The target was a DUF4259 domain-containing protein from Clostridia.

Target sequence: MGIWGLDIYDDDLAMDIKREFEEYLEQGMDENEALEEVIFNNDSLLEEVEECGTFILVLGVLLKENQITNSKIDKLLRELKNNKEYWNYVRDNSNDLYESRMDLLKELI

Starting binder sequence: MPETADEAIRAARELLERWRAGGINGLTEADQKFLMRLQPAARRALARMGDSPEAREREAELKSLFNELNRPQRVILRARERQ

Structure prediction before any mutation:
């Protein structure tokens, strides 16, 4: 886990996803276009227990930061809430990270 | 910049071959920037094909190629930021 702290952007993957999103904005996409492009290029992360939560959470954070909605990402956030494999993985690594990520999810839903 | 899905597939395959052969030495910062433009161009090319078995086949291959290329892209991006 490329995680440097408890903030979502302390995770290397989350920063990489944010950078990819910002590049698409610089190319002239609107925010929803950019997020859809990010999802298209990285959808295999959804199948990885170690990465899926970070990927979904950063997508949710990007929605909030940009004051937009996206039904696909909203569905992913709701499904993440019930993803026992992910939450067991995070909790087994750090109870503090687990609590921080769960609090973040509650804020994004 | 590729205009068709088949052209985008060939370009993505070439990048992946160079990465597999040489790692960070096989791909450059310019290649990373090209990949970032190639991905949206491929999606536009797929959209022009409409909804067909041929379009879905090309979409699946492009998704696979781009998912494999995203780790190399991250390596190059991170190396660039250390400069």
């Amino acid at each position: 886990m490329g995680i440097w702290g408890l903030d979502i952007y302390d995770d290397d993957l989350a920063m990489d996803i944010k950078r990819e999103f910002e590049e698409y904005l610089e190319q002239g996409m609107d925010e929803n276009e950019a997020l859809e492009e990010v999802i298209f290029n990285n959808d295999s992360l959804l199948e990885e227990v170690e990465e899926c939560g970070t990927f979904i959470l950063v997508l949710g954070v990007l929605l909030k930061e940009n004051q937009i909605t996206n039904s696909k990402i909203d569905k992913l956030l709701r499904e993440l809430k019930n993803n026992k494999e992910y939450w067991n993985y995070v909790r087994d690594n750090s109870n503090d990270l687990y609590e921080s990520r769960m609090d973040l999810l509650k804020e994004l839903i | 910049m590729p205009e068709t899905a088949d052209e985008a597939i060939r370009a993505a395959r070439e990048l992946l071959e160079r990465w597999r052969a040489g790692g960070i030495n096989g791909l450059t910062e310019a290649d990373q920037k090209f990949l970032m433009r190639l991905q949206p161009a491929a999606r536009r090319a797929l959209a022009r094909m409409g909804d067909s078995p041929e379009a879905r086949e090309r979409e699946a291959e492009l998704k696979s190629l781009f998912n494999e290329l995203n780790r190399p892209q991250r390596v190059i991006l991170r190396a660039r930021e250390r400069q």

Every structure and every effect on binding described here is a prediction model's presumably reasonable guess, and none was measured.

## Trial 1: M36Q

The binder mutation M36Q ranked worse than the starting design, which remained the incumbent. M36, on helix 2, had rested against the target's E20, E23 and Y24, with a backbone hydrogen bond to Q27. The variant could not be placed reliably, so its contacts were unknown. Glutamine is similar in length but polar, and probably suited the tyrosine ring and the glutamates' carbon stems less well.

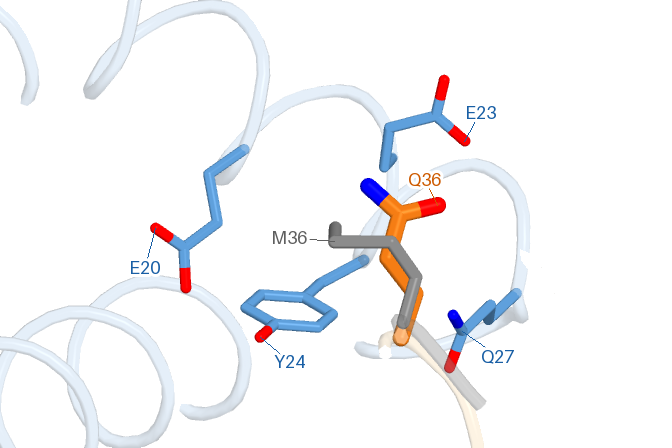
The binder's M36Q, with the old side chain in gray, the new one in orange, and target residues E20, E23, Y24 and Q27 in blue. Each close-up shows one of several predicted models, with close polar atoms joined by dashes; the text counts only contacts that most of the models share.

## Trial 2: K63S

With K63S, predicted affinity fell sharply. On the binder's helix 3, K63 had lain against the target's F40 and formed a salt bridge with its D43. Lysine suits such a pair because it carries a positive charge at the end of a long hydrocarbon chain. Serine offers neither reach nor charge, which may be why no dependable complex emerged.

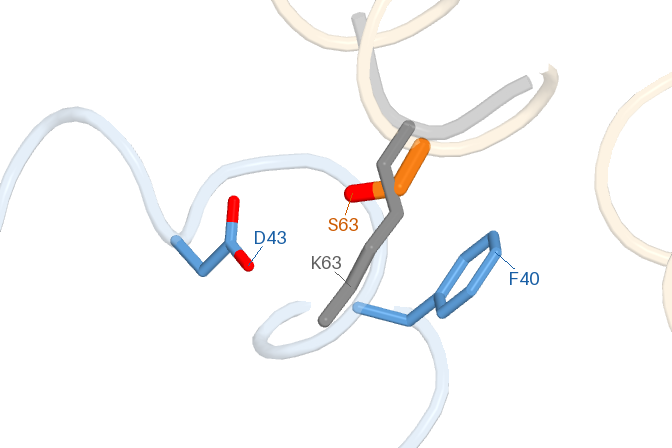
K63S beside the target's F40 and D43.

## Trial 3: M36R, R43W and K63G

Together, M36R, R43W and K63G were strongly disfavored by the calculation. Besides the two positions already described, this changed the binder's R43, which had reached from helix 2 to touch the target's F40 and pair with its E37. Neither tryptophan nor glycine could preserve a salt bridge. The variant's placement was uncertain, and the loss could not be divided among the mutations.

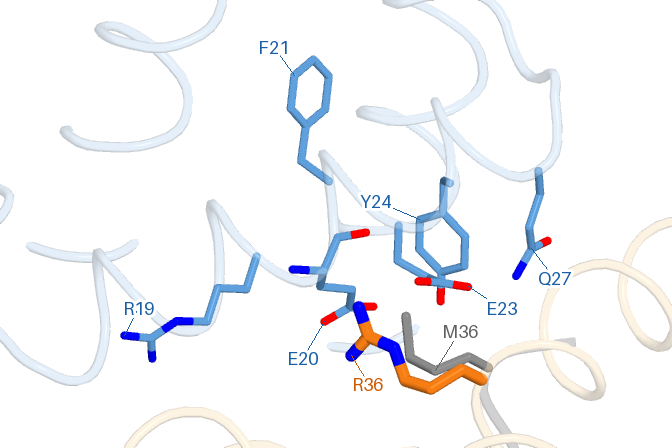
M36R laid onto the incumbent's pose, near target residues including E20, E23, Y24 and Q27.

## Trial 4: E59V, K63I and R74N

The combination of E59V, K63I and R74N came out far behind in the prediction. The binder's E59 and K63 had both touched the target's F40, while R74 had leaned on target residues L13 and D16 and hydrogen-bonded to N42. No trustworthy arrangement was found for the variant. Removing two positive charges opposite an acidic surface was a plausible cause, though no mutation was isolated.

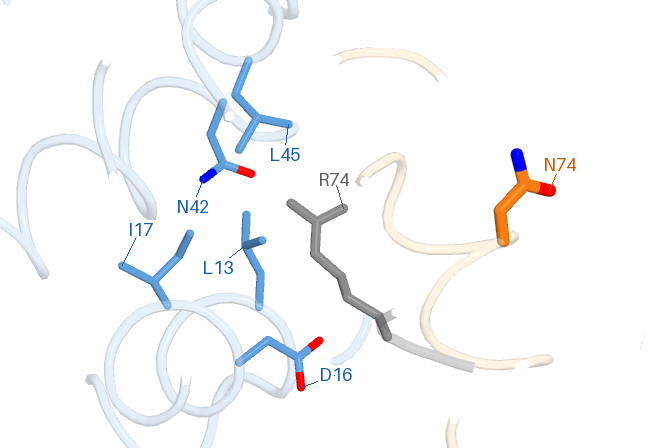
R74N laid onto the incumbent's pose, with the target's L13, D16, I17, N42 and L45.

## Trial 5: E59D

E59D was predicted to weaken binding. The binder's E59 had lain against the target's F40, and the variant gave no reliable geometry for comparison. Aspartate keeps the charge but is one methylene shorter, suggesting that reach toward the aromatic ring mattered here.

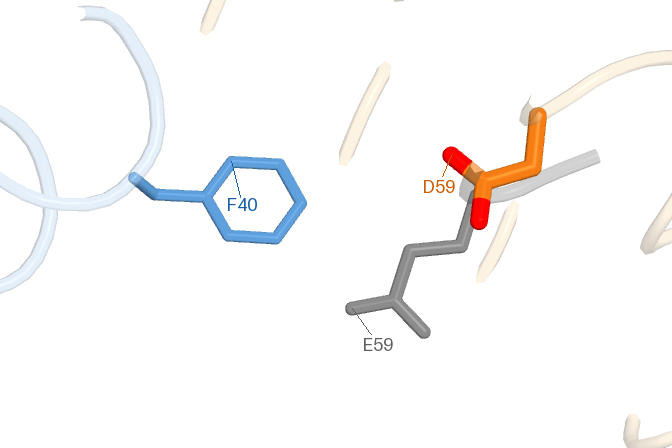
E59D next to the target's F40.

## Trial 6: R43H, N67H and R74Y

R43H, N67H and R74Y together ranked about level with the incumbent, which was kept. The binder's H43 still touched the target's E37 and F40, with a hydrogen bond replacing the salt bridge. On helix 3, N67 had hydrogen-bonded to the backbone and side chains of target residues D43 and S44, whereas H67 held only S44. The binder's Y74 merely grazed the target's D16.

The binder also shifted. Its K33 gained a salt bridge to the target's E23 and its Q39 a hydrogen bond to E20, while its R78 lost a salt bridge to the target's D16, among other losses. These changes may have offset one another, so the tie did not show that each mutation was harmless alone.

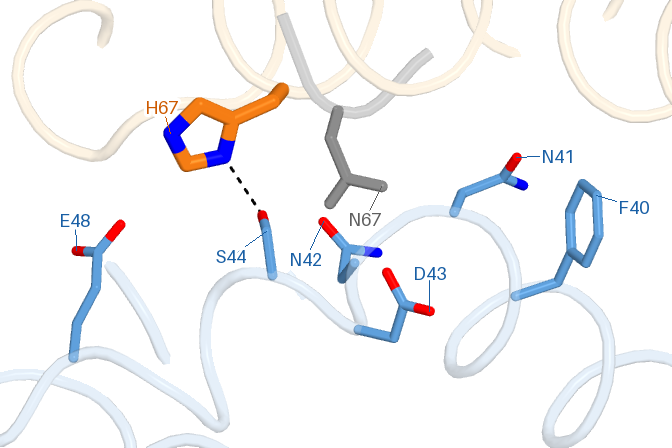
N67H with the target's F40 to S44 stretch and E48.

## Trial 7: R43M

R43M ranked far worse than the incumbent. Methionine could in principle cover the target's F40, but could not replace the salt bridge to its E37, and the model settled on no convincing complex. Since histidine had kept a hydrogen bond there in trial 6, a polar partner for E37 seemed important.

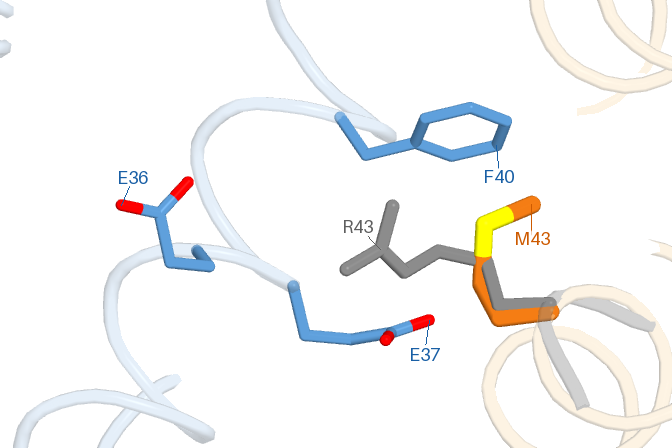
R43M laid onto the incumbent's pose, beside the target's E36, E37 and F40.

## Trial 8: N70S

Predicted affinity rose greatly with N70S, and this variant became the incumbent. N70, on the binder's helix 3, had hydrogen-bonded to the target's N42 and to the backbone of N41, while serine only brushed those residues. The contacts therefore did not explain the gain. Perhaps a smaller side chain let the helix sit more comfortably, since a hydrogen bond helps only if it repays the cost of positioning its partners and stripping their water.

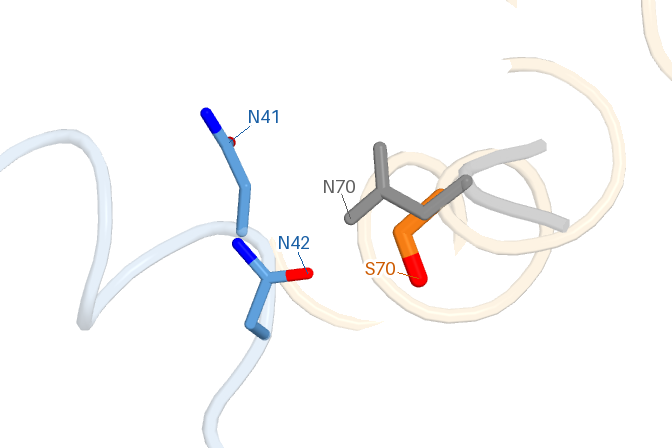
N70S opposite the target's N41 and N42.

## Trial 9: E17Q, Q39M and S64A

Added to N70S, the mutations E17Q, Q39M and S64A came out ahead in the prediction, and all were carried forward. Binder positions 17, on helix 1, and 64, on helix 3, had no consistent contact with the target before or after. On helix 2, M39 stayed against the target's N41 but gave up glutamine's hydrogen bond to Y24. The binder's F66 also lost contact with the target's F40.

These contacts offered no clear explanation. Methionine is easier to bury than glutamine, and alanine favors helices more than serine does, but no single mutation could be credited.

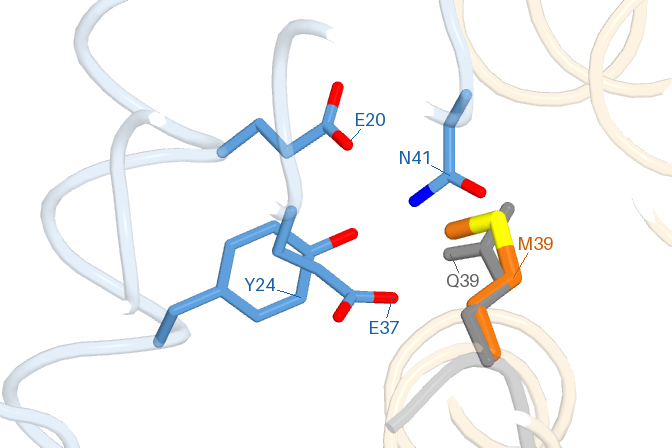
Q39M among the target's E20, Y24, E37 and N41.

## Trial 10: S70E

The calculation strongly disfavored S70E. The binder's serine had sat lightly against the target's N41 and N42, and with glutamate the binding mode became uncertain. Serine had now ranked above both larger residues, consistent with limited room, though adding negative charge near an acidic target may also have hurt.

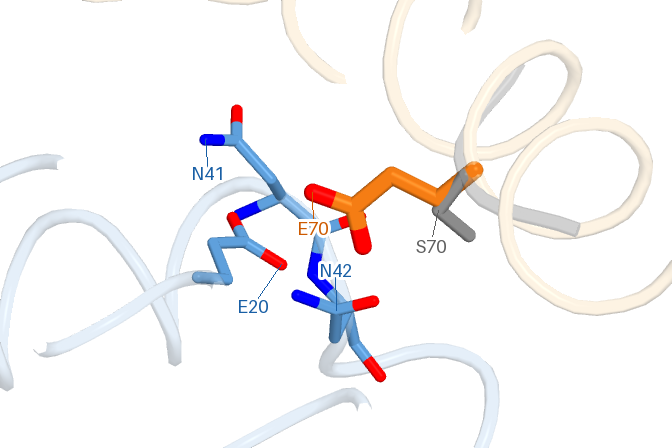
S70E laid onto the incumbent's pose, with the target's E20, N41 and N42.

## Trial 11: E81D

E81D left predicted affinity essentially unchanged and was not adopted. Near the end of the binder's helix 3, E81 had both rested against the target's R19 and formed a salt bridge with it. Aspartate kept only the salt bridge. The shortening that had been costly at binder position 59 was tolerated here, presumably because the charges could still meet.

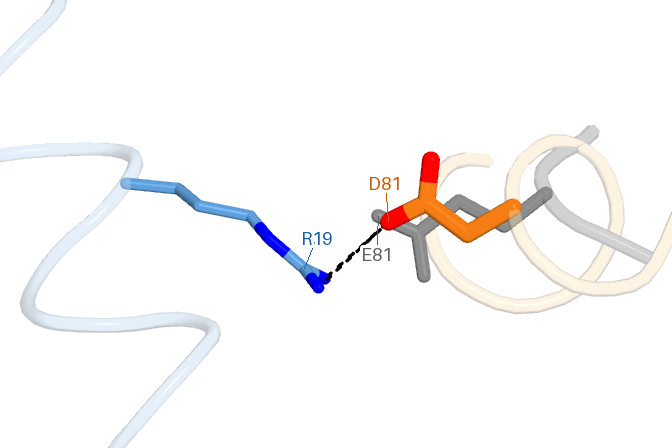
E81D beside the target's R19.

## Trial 12: R37N, R74I and R78H

A variant carrying R37N, R74I and R78H ranked far worse. The binder's R37, on helix 2, had only skimmed the target's Q27. On helix 3, R74 had engaged target residues L13, D16 and N42, and R78 had touched D12 and formed a salt bridge with D16. The new complex could not be modelled with confidence. Losing arginines beside these aspartates was a likely cause, although the individual effects were not separated.

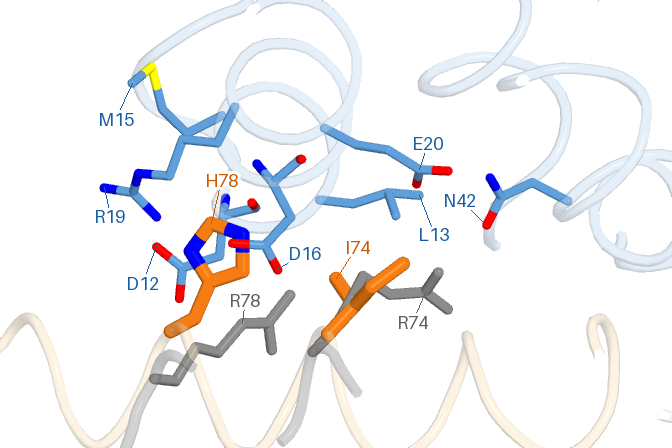
R74I and R78H laid onto the incumbent's pose, near target residues including D12, L13, D16 and N42.

## Trial 13: N67D

N67D was predicted to weaken binding severely. In the incumbent, the binder's N67 hydrogen-bonded to the target's backbone at F40, D43 and S44, and to the side chains of D43 and S44. Aspartate made no lasting contact, and the binder moved, its M36 leaving the target's E20 and E23. Although nearly identical in shape to asparagine, aspartate cannot donate hydrogen bonds from its charged side chain, and it was probably repelled by the target's D43.

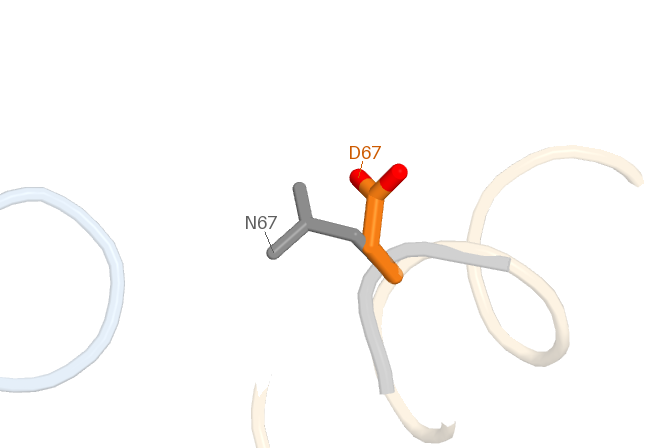
N67D, with the old binder laid onto the new pose and no target residue near enough to draw.

## Trial 14: R74I

On its own, R74I came out far behind the incumbent in the prediction. The arginine's contacts with the target's L13 and D16 and its hydrogen bond to N42 disappeared. The binder repositioned so that I74 met the target's E23, and its M36 lost contact with target residues E20, E23 and Y24. This mutation from trial 12 was thus sufficient for a large loss, probably because a short, branched hydrocarbon lacks arginine's reach and polar tip.

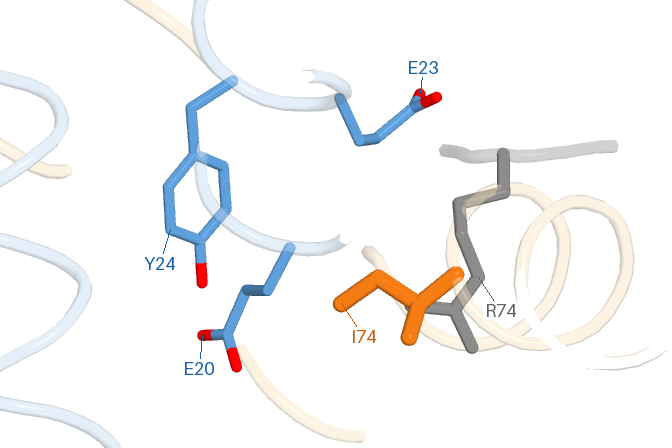
R74I, with the old binder laid onto the new pose, near the target's E20, E23 and Y24.

## Trial 15: P72A

P72A was strongly favored by the calculation and joined the incumbent's mutations. Neither residue at this binder position contacted the target consistently, but others gained: K63 lay against the target's D43, S70 hydrogen-bonded to the backbone of its N41, and R78 formed a salt bridge with its D12. Proline lacks the backbone NH that a regular helix needs, so alanine plausibly let helix 3 present its side chains better.

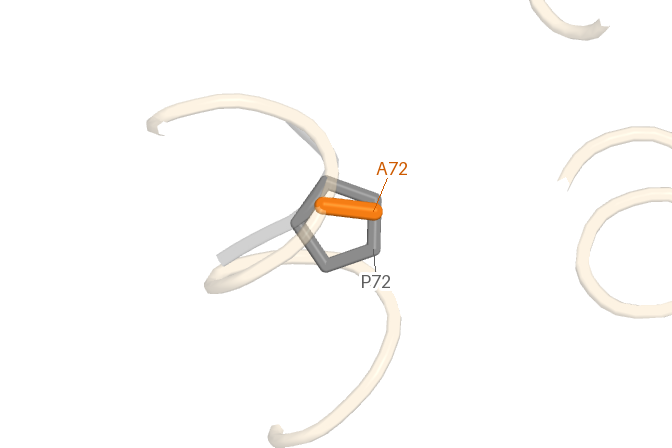
P72A in the binder, with no target residue near enough to draw.

## Trial 16: N67T

Predicted affinity fell steeply with N67T, and the incumbent stood. The binder's N67 had hydrogen-bonded to the target's backbone at F40, N42, D43 and S44, and to the side chains of D43 and S44. Threonine bonded to the target's backbone at N41 and D43 and touched S44, but lost the bonds to side chains.

The binder's S70 also lost its bond to the target's N41, and new contacts from binder residues L46 and L62 to the target's F40 evidently did not compensate. A short hydroxyl side chain seemed unable to reproduce the amide's network.

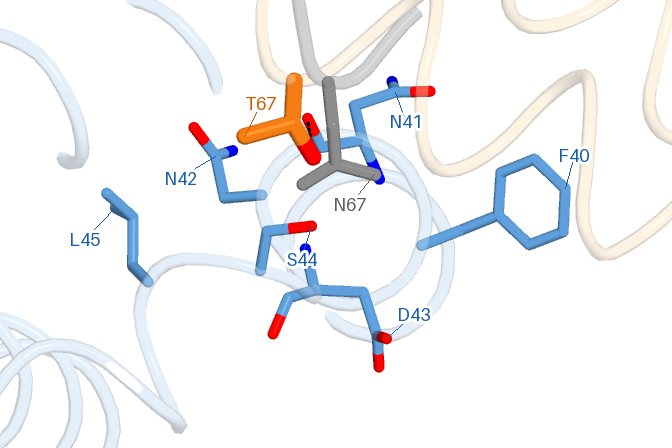
N67T along the target's F40 to L45 stretch.

## The resulting design

The best design carried E17Q, Q39M, S64A, N70S and P72A. It ranked far better than the start, and its interface was predicted with confidence.

Final binder sequence: MPETADEAIRAARELLQRWRAGGINGLTEADQKFLMRLMPAARRALARMGDSPEAREREAELKALFNELSRAQRVILRARERQ

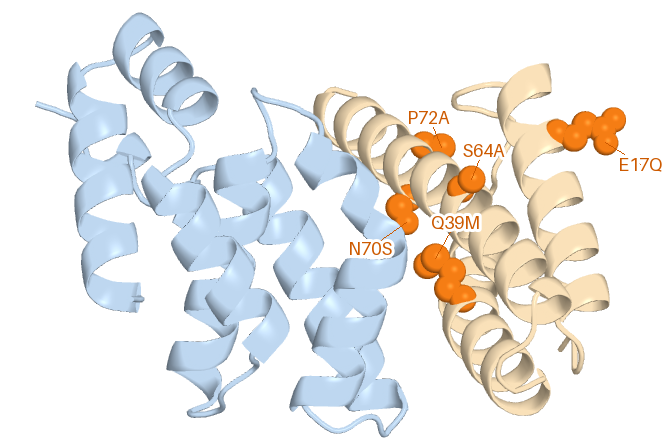
The final complex, with the target in pale blue, the binder in pale orange, and side chains that differ from the start as orange spheres.

## What the predictions favored

Against this acidic target, the predictions favored long, positively charged binder side chains: R43 at the target's E37 and F40, K63 at its F40 and D43, and R74 at its L13, D16 and N42. The binder's R78 paired with the target's D12 and D16, but was never tested alone. Elsewhere on the binder, they favored methionine at 36 against the target's Y24, glutamate's reach at 59, and asparagine at 67 to hydrogen-bond along the target's F40 to S44 stretch. The largest gains came from a small serine at 70 and from alanine in place of proline at 72, while position 81 accepted either acidic residue.

The binder changes to avoid, by these predictions, were purely hydrophobic replacements at 43 or 74, shorter residues at 59 or 63, glutamine at 36, aspartate or threonine at 67, and glutamate at 70. Histidines at 43 and 67 with tyrosine at 74, all still capable of hydrogen bonding, were tolerated as a set but brought no predicted gain.